Side-chain substitutions in a minibinder against a response regulator receiver protein

The target is a response regulator receiver protein from Nitratireductor.

Target sequence: MVKCSEVSHLVLAKDSVLNNPPLSGMRVLIVEEEAIVAMDIEELCKECGAEAVTIVTNRSHLTEDLLQPRPHVAILDTKMNGNSTHEFASLLHAASVPFVFASGYTADQAYFQEFPDSPVLEKPFANEHLLEVLVSLTAVRS

Starting binder, the initial template: DARRRFFYRIFRKGVLRAEFLLKLAEKNPSEKLEREAERLIEALAKSLPKFDEEDRERFQREVDELEEILKKIIERRNQ

A model of the two together, with the target as the first chain:
Amino acid sequence: MVKCSEVSHLVLAKDSVLNNPPLSGMRVLIVEEEAIVAMDIEELCKECGAEAVTIVTNRSHLTEDLLQPRPHVAILDTKMNGNSTHEFASLLHAASVPFVFASGYTADQAYFQEFPDSPVLEKPFANEHLLEVLVSLTAVRS
Amino acid sequence: DARRRFFYRIFRKGVLRAEFLLKLAEKNPSEKLEREAERLIEALAKSLPKFDEEDRERFQREVDELEEILKKIIERRNQ
């Protein structure tokens, strides 16, 4: 699978993607209600060098324990089982964990505006676009 | 609709991945591969309500076949 190389035309540095996987060594947290969507994202992250991927599909599992070890980046659905993930977004923010909102519907502008540094991706999104956002978020940490 | 196509594409990709994992597990017995296949097959099964009736019945049969293959692999390794 060469999905990482597909991103290189957006970055214009295909060889650097192949020689230095763009998520090499990263711990990725995926908060996504739909398990098959979460596992699709997990595969992308692992193909791109992620050291660890944690998937949460139930709101009841959104606890501070997920921050030990601290994720390098998170993908956060705006709702799980009809309930906002706002409190967990605040935990991520307080822990300086960058995250992207993956939303099936852009419902609450106020929610997004509380986290202005966090990009919003509307579902459906291309894996290429998600990867670009994740790379951008982790690059800020250097 | 774009949302329906999104779930359809991910489901199809998931089936192909599960088939690959099962083939690999048959060739190289491994609890790790079996657990990964099981996770994926379960996720595929849980996604079925997202599809209309026609697709759901067809996809249910695909999930059932994957489950049967996994069951046989686990039983053979446990002998």
């Amino acid at each position: 699978m060469v999905k990482c190389s597909e991103v290189s035309h957006l970055v214009l540095a295909k060889d650097s993607v192949l020689n230095n996987p763009p998520l090499s060594g990263m711990r990725v947290l995926i908060v996504e209600e739909e398990a098959i969507v979460a596992m699709d994202i997990e595969e992308l992250c692992k193909e791109c060098g992620a050291e660890a991927v944690t998937i949460v599909t139930n709101r009841s599992h959104l606890t501070e324990d997920l921050l030990q070890p601290r994720p390098h980046v998170a993908i956060l659905d705006t709702k799980m089982n009809g309930n906002s993930t706002h409190e967990f977004a605040s935990l991520l923010h307080a822990a300086s964990v960058p995250f992207v909102f993956a939303s099936g519907y852009t419902a609450d502008q106020a929610y997004f505006q509380e986290f202005p540094d966090s990009p919003v991706l509307e579902k459906p999104f291309a894996n290429e676009h998600l990867l670009e956002v994740l790379v951008s978020l982790t690059a800020v940490r250097s | 609709d774009a949302r329906r196509r999104f779930f359809y594409r991910i489901f199809r990709k998931g089936v192909l991945r599960a088939e690959f994992l099962l083939k690999l597990a048959e060739k190289n017995p491994s609890e790790k591969l079996e657990r990964e296949a099981e996770r994926l097959i379960e996720a595929l099964a849980k996604s079925l309500p997202k599809f209309d009736e026609e697709d759901r019945e067809r996809f249910q049969r695909e999930v059932d076949e994957l489950e049967e293959i996994l069951k046989k692999i686990i039983e053979r390794r446990n002998q």

Every structure described here, and every gain, loss or lack of change in binding, is computed rather than measured.

The first candidate carries K13L, and predicted binding is greatly reduced. In the template, K13 on the binder's first helix lies against target D40 and forms a salt bridge with it. Leucine cannot pair with a carboxylate, and the candidate has no reliably modelled binding mode. The loss of that charge pair is a likely cause.

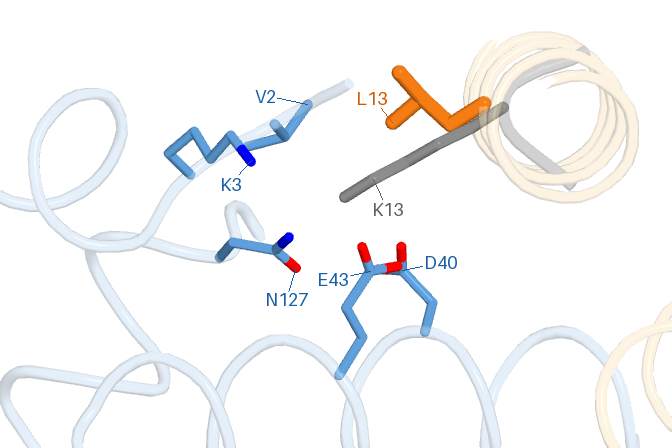
K13L near target D40, E43 and N127, with the old side chain in gray, the new one in orange and target residues in blue. In every panel, a dashed line is a polar contact in that particular model; the text counts only contacts that most of the models share.

R17Y also gives much weaker predicted binding. Binder R17, one helical turn further on, rests against target E43 and pairs with its charge. Tyrosine puts a rigid, neutral ring in place of a flexible cation, which probably suits this acidic site poorly, although the complex is too uncertain to show where the ring goes.

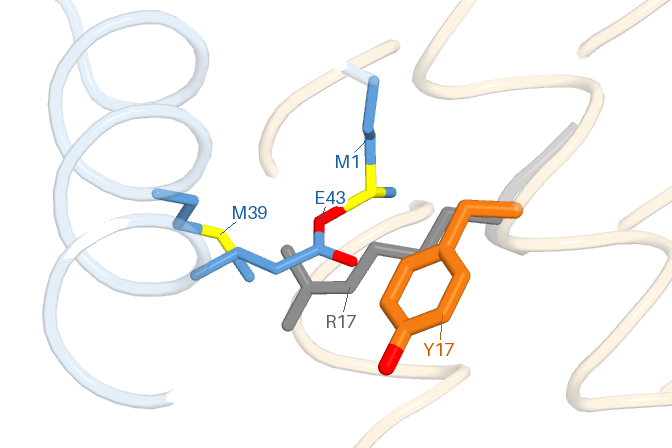
R17Y with target M1, M39 and E43.

With R9Y, predicted binding is reduced. Binder R9, also on the first helix, only grazes target F125. An aromatic ring could in principle stack there, but no dependable placement of the binder emerges. So slight an original contact does not explain the decline.

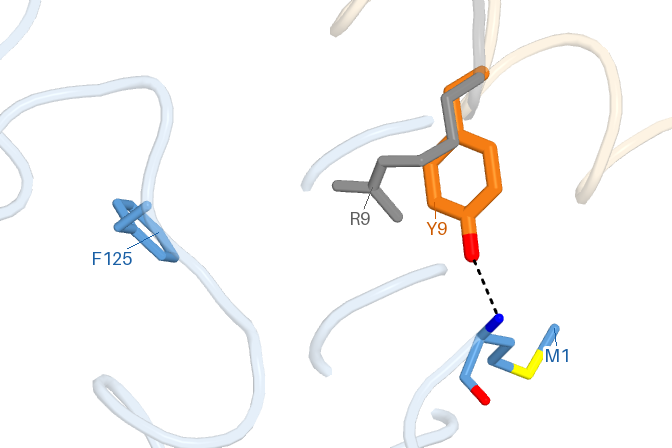
R9Y with target M1 and F125.

L44N weakens predicted binding sharply. L44, on the binder's second helix, makes only glancing contact with target I36, yet the asparagine variant cannot be placed with confidence. A small polar amide is a poor neighbour for isoleucine, and the leucine may also help hold the binder's helices together.

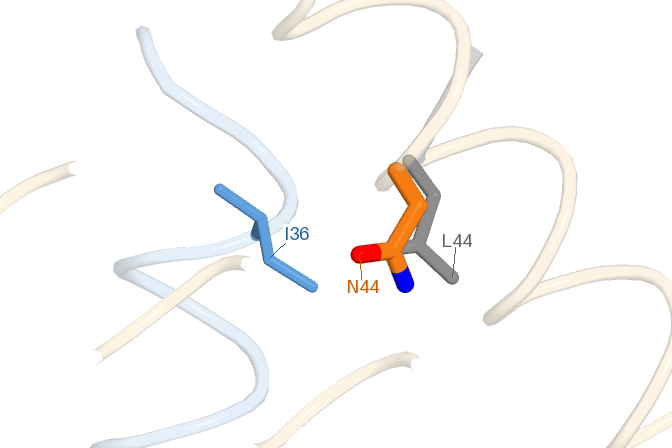
L44N beside target I36.

For F7E + L44K, predicted binding is again far weaker. F7 on the binder's first helix lies against target E34 and V37, while L44 borders target I36. Both hydrophobic side chains become charged, and the new glutamate would sit near the like charge of target E34. The binding mode is uncertain, and the loss cannot be divided between the substitutions.

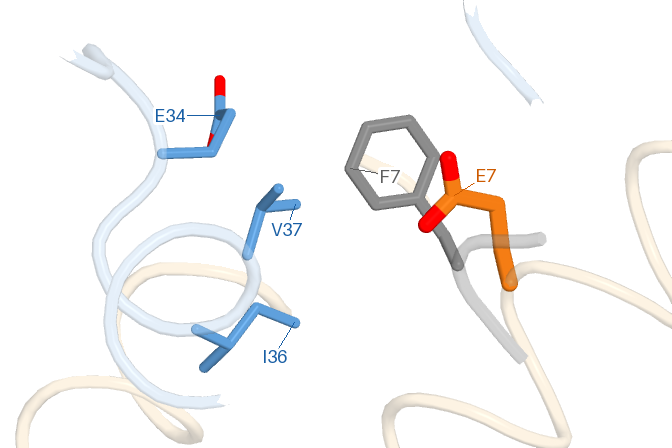
F7E with target E34, I36 and V37, the variant overlaid on the template's pose.

R17M reduces predicted binding. Methionine keeps much of arginine's length and flexibility, but it forms no salt bridge and only brushes target E43. Together with the tyrosine result, this suggests that the position needs a positive charge as well as reach.

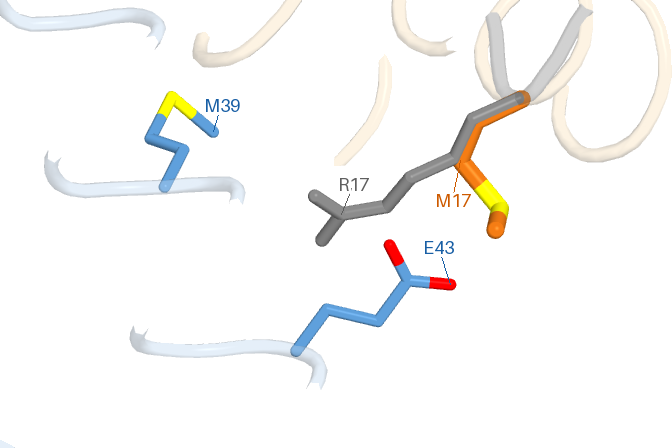
R17M with target M39 and E43.

R9E + R77G improves predicted binding. The faint contact of binder R9 with target F125 disappears, and E9 finds no lasting partner. Position 77, on the binder's third helix, has no persistent target contact as either arginine or glycine. Binder F6 also loses its contact with target V37. These changes do not explain the gain, and neither substitution can be credited alone. Both are carried forward in the new template.

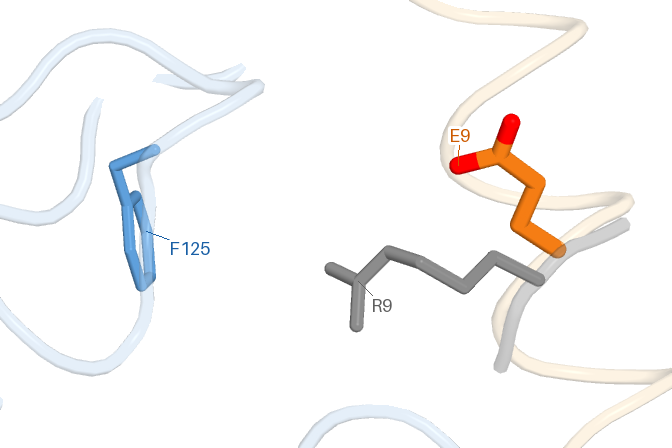
R9E near target F125.

Predicted binding is weaker with R17E. The salt bridge to target E43 gives way to a close approach between like charges. Repulsion is plausible, but the neutral replacements also fare poorly, so the missing cation is the more general explanation.

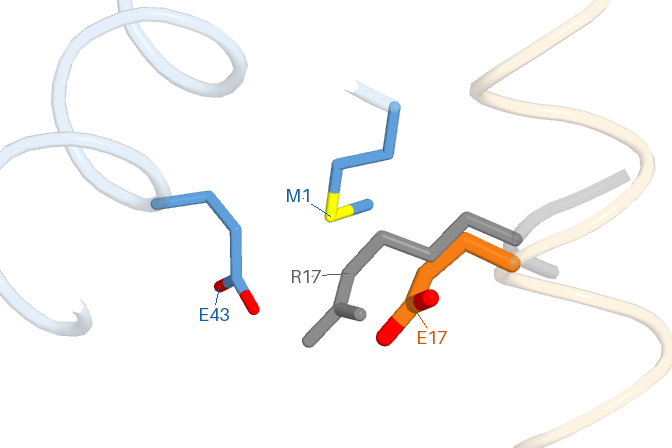
R17E with target M1 and E43.

L40V likewise reduces predicted binding. On the binder's second helix, leucine and valine both lie against target M39, so the contacts alone do not account for the difference. Valine is shorter and branches next to the backbone, which may fit the methionine less well or make the helix less stable.

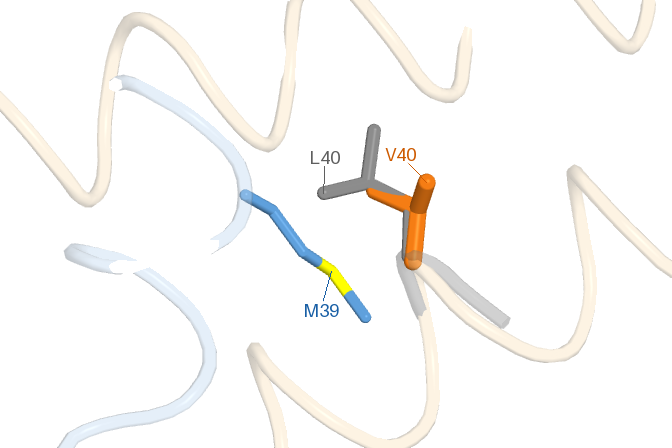
L40V against target M39.

The pair R17N + A43V causes a large drop in predicted binding. Binder N17 loses the salt bridge and only skims target K3 and E43. On the second helix, binder A43 touches target A35, whereas the larger valine also reaches target I36 and M39, and the binder shifts on the target. The extra bulk may force that movement, but the lost charge pair could contribute as well.

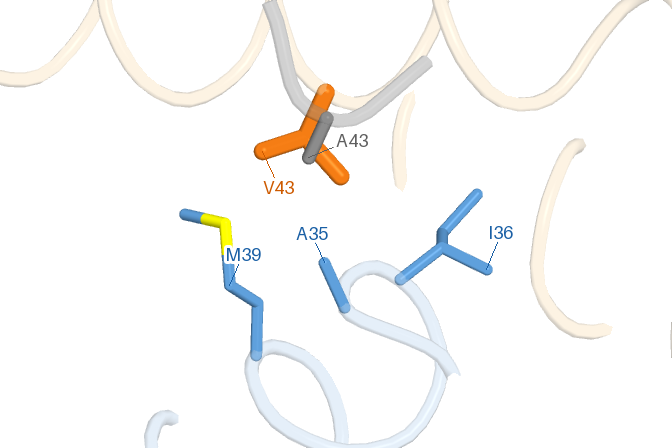
A43V with target A35, I36 and M39.

With K13Y, predicted binding is greatly reduced. In the current template, binder K13 touches target M1 and keeps its salt bridge to target D40. The tyrosine variant has no well-defined binding mode. Like leucine, it lacks a positive charge, which supports the inference that the charge pair matters here.

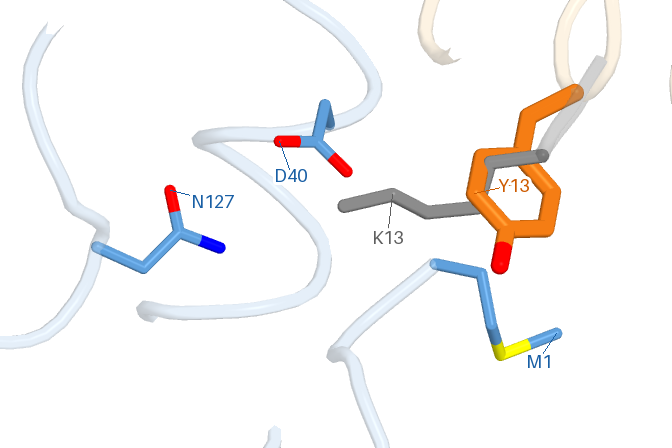
K13Y with target M1, D40 and N127.

F6W makes predicted binding much stronger. On the binder's first helix, F6 rests only on target P124. Tryptophan keeps that contact, extends to target V37, K123 and F125, and forms a hydrogen bond to the backbone of F125. The larger indole probably fills the space between the target's helix and loop more completely, and its ring NH offers a donor that phenylalanine lacks. Binder K50 no longer lies snugly against target E34, though their salt bridge remains. W6 joins E9 and G77 in the template.

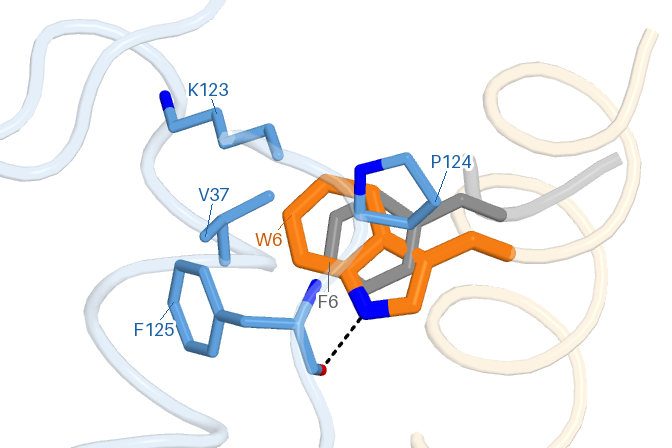
F6W with target V37, K123, P124 and F125.

K46E leaves predicted binding essentially unchanged. K46 on the binder's second helix has no regular target partner, and glutamate only just reaches target A35. The position seems too peripheral for a charge reversal to matter, and the template keeps its lysine.

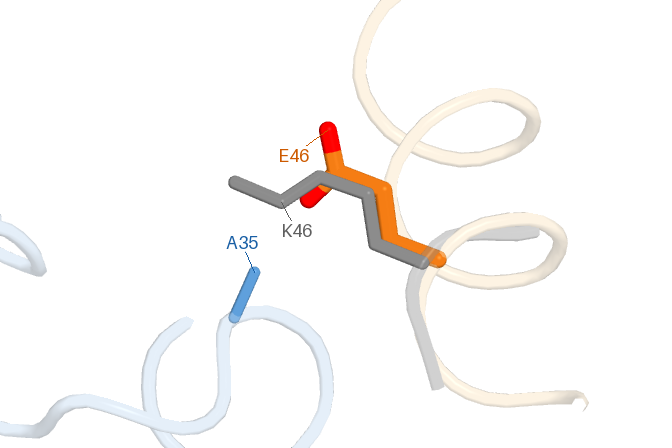
Binder substitution K46E near target A35.

Predicted binding falls steeply with W6I + L40E. Isoleucine has neither the broad ring with which binder W6 covers target V37 and K123 to F125 nor its hydrogen bond donor. Glutamate meanwhile brings a charge to the position facing target M39. No trustworthy complex is obtained, and this candidate alone cannot show which substitution is responsible.

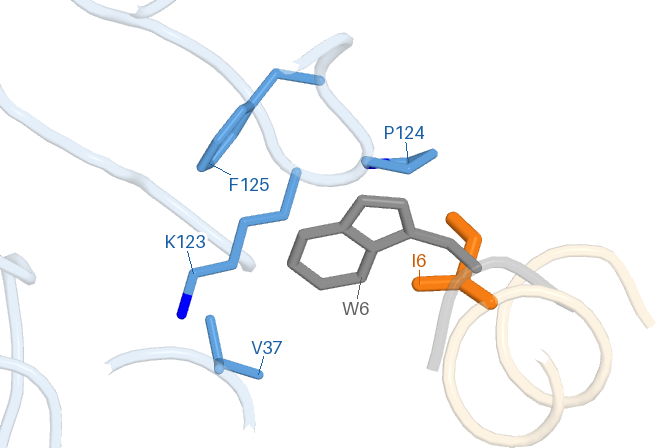
W6I with target V37, K123, P124 and F125, the variant overlaid on the template's pose.

I10H + F11W gives weaker predicted binding. Both positions lie on the binder's first helix. I10 touches target I36, V37 and D40, while histidine gains a hydrogen bond to D40 but gives up I36. Binder F11 sits against target I36, which tryptophan scarcely reaches. Elsewhere, binder K50 regains close contact with target E34 and binder F7 loses target V37. The new polar contact apparently fails to make up for poorer hydrophobic coverage, though the substitutions are not separated.

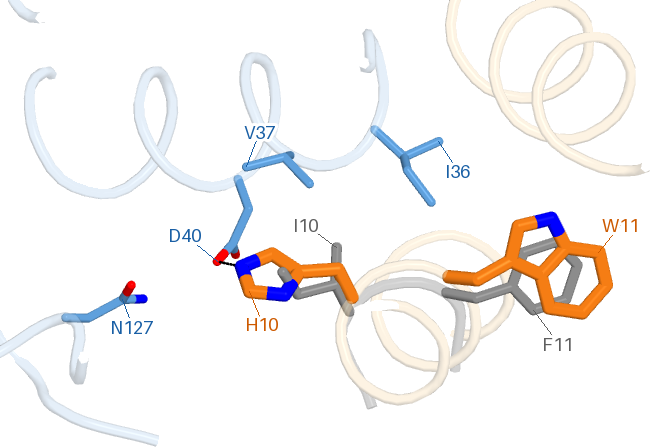
I10H + F11W with target I36, V37, D40 and N127.

I10M + K13R also reduces predicted binding. Arginine preserves the salt bridge to target D40, and methionine still touches target V37 and D40. However, both position 10 and binder L44 lose contact with target I36. As in the previous candidate, exposing this isoleucine is a plausible cost, but an effect of the arginine cannot be excluded.

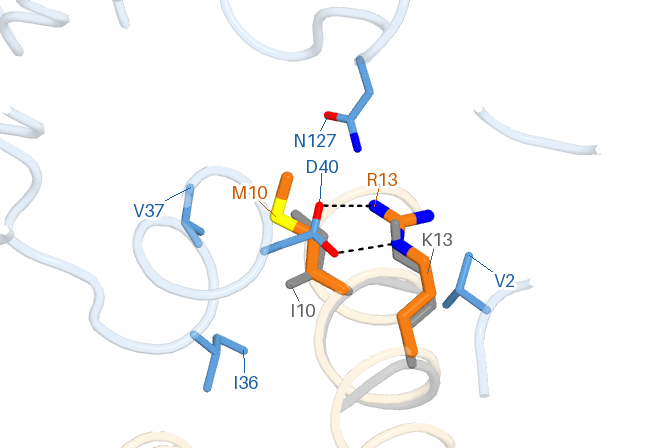
I10M + K13R with target I36, V37, D40 and N127.

With L40E alone, predicted binding is about the same, and the template is retained. Glutamate still lies against target M39, presumably through its methylene groups. Binder R17 switches its salt bridge from target E43 to target D40, and binder L44 loses target I36, so that loss is not always costly by itself. Since glutamate is tolerated and valine, on an earlier template, is not, length or helix preference may matter more here than hydrophobicity. The result also points to W6I as the main cause of the steep decline with W6I + L40E.

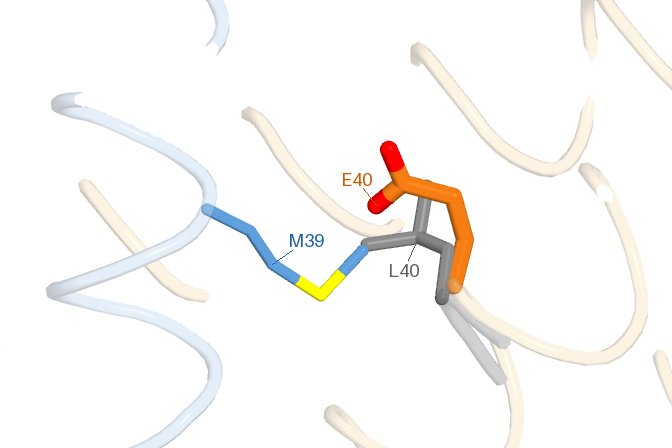
L40E against target M39.

The best design overall carries F6W + R9E + R77G. Its predicted binding is much stronger than that of the starting binder, and its interface is modelled with confidence.

Final sequence: DARRRWFYEIFRKGVLRAEFLLKLAEKNPSEKLEREAERLIEALAKSLPKFDEEDRERFQREVDELEEILKKIIERGNQ

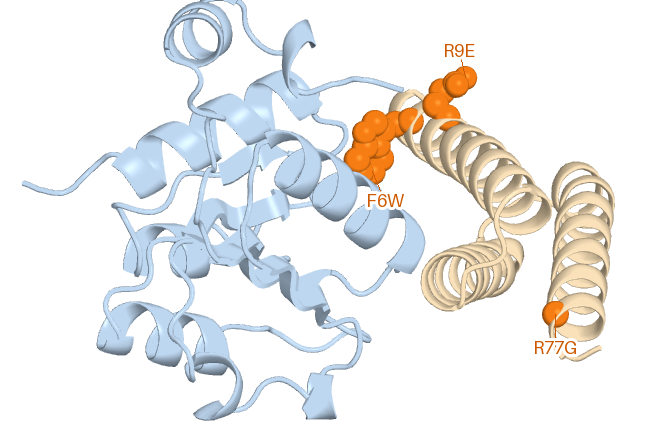
The final complex, with the target in pale blue, the binder in pale orange and side chains that differ from the start as orange spheres.

The predictions favor a binder that covers the target's hydrophobic surface and meets the neighbouring acids with positive charges. Tryptophan at binder position 6 has the clearest individual benefit, spanning target V37 and the K123 to F125 loop while hydrogen bonding to its backbone. Binder F7, I10, F11 and L44 cover the patch around target I36 and V37 and are best kept hydrophobic and close to their present shapes, although only L44 is tested alone. Binder K13 and R17 should remain long and cationic, facing target D40 and E43. The modelled salt bridges from binder R39 to target E42 and from binder K50 to target E34 extend this pattern but are untested.

Binder position 40 accepts leucine or glutamate against target M39, alanine is the safer choice at binder position 43, and binder position 46 tolerates either charge. The predictions weigh against removing the cations at binder positions 13 and 17, placing tyrosine at 9 or valine at 40, shrinking the tryptophan, and bringing polar or charged groups onto target I36 and V37.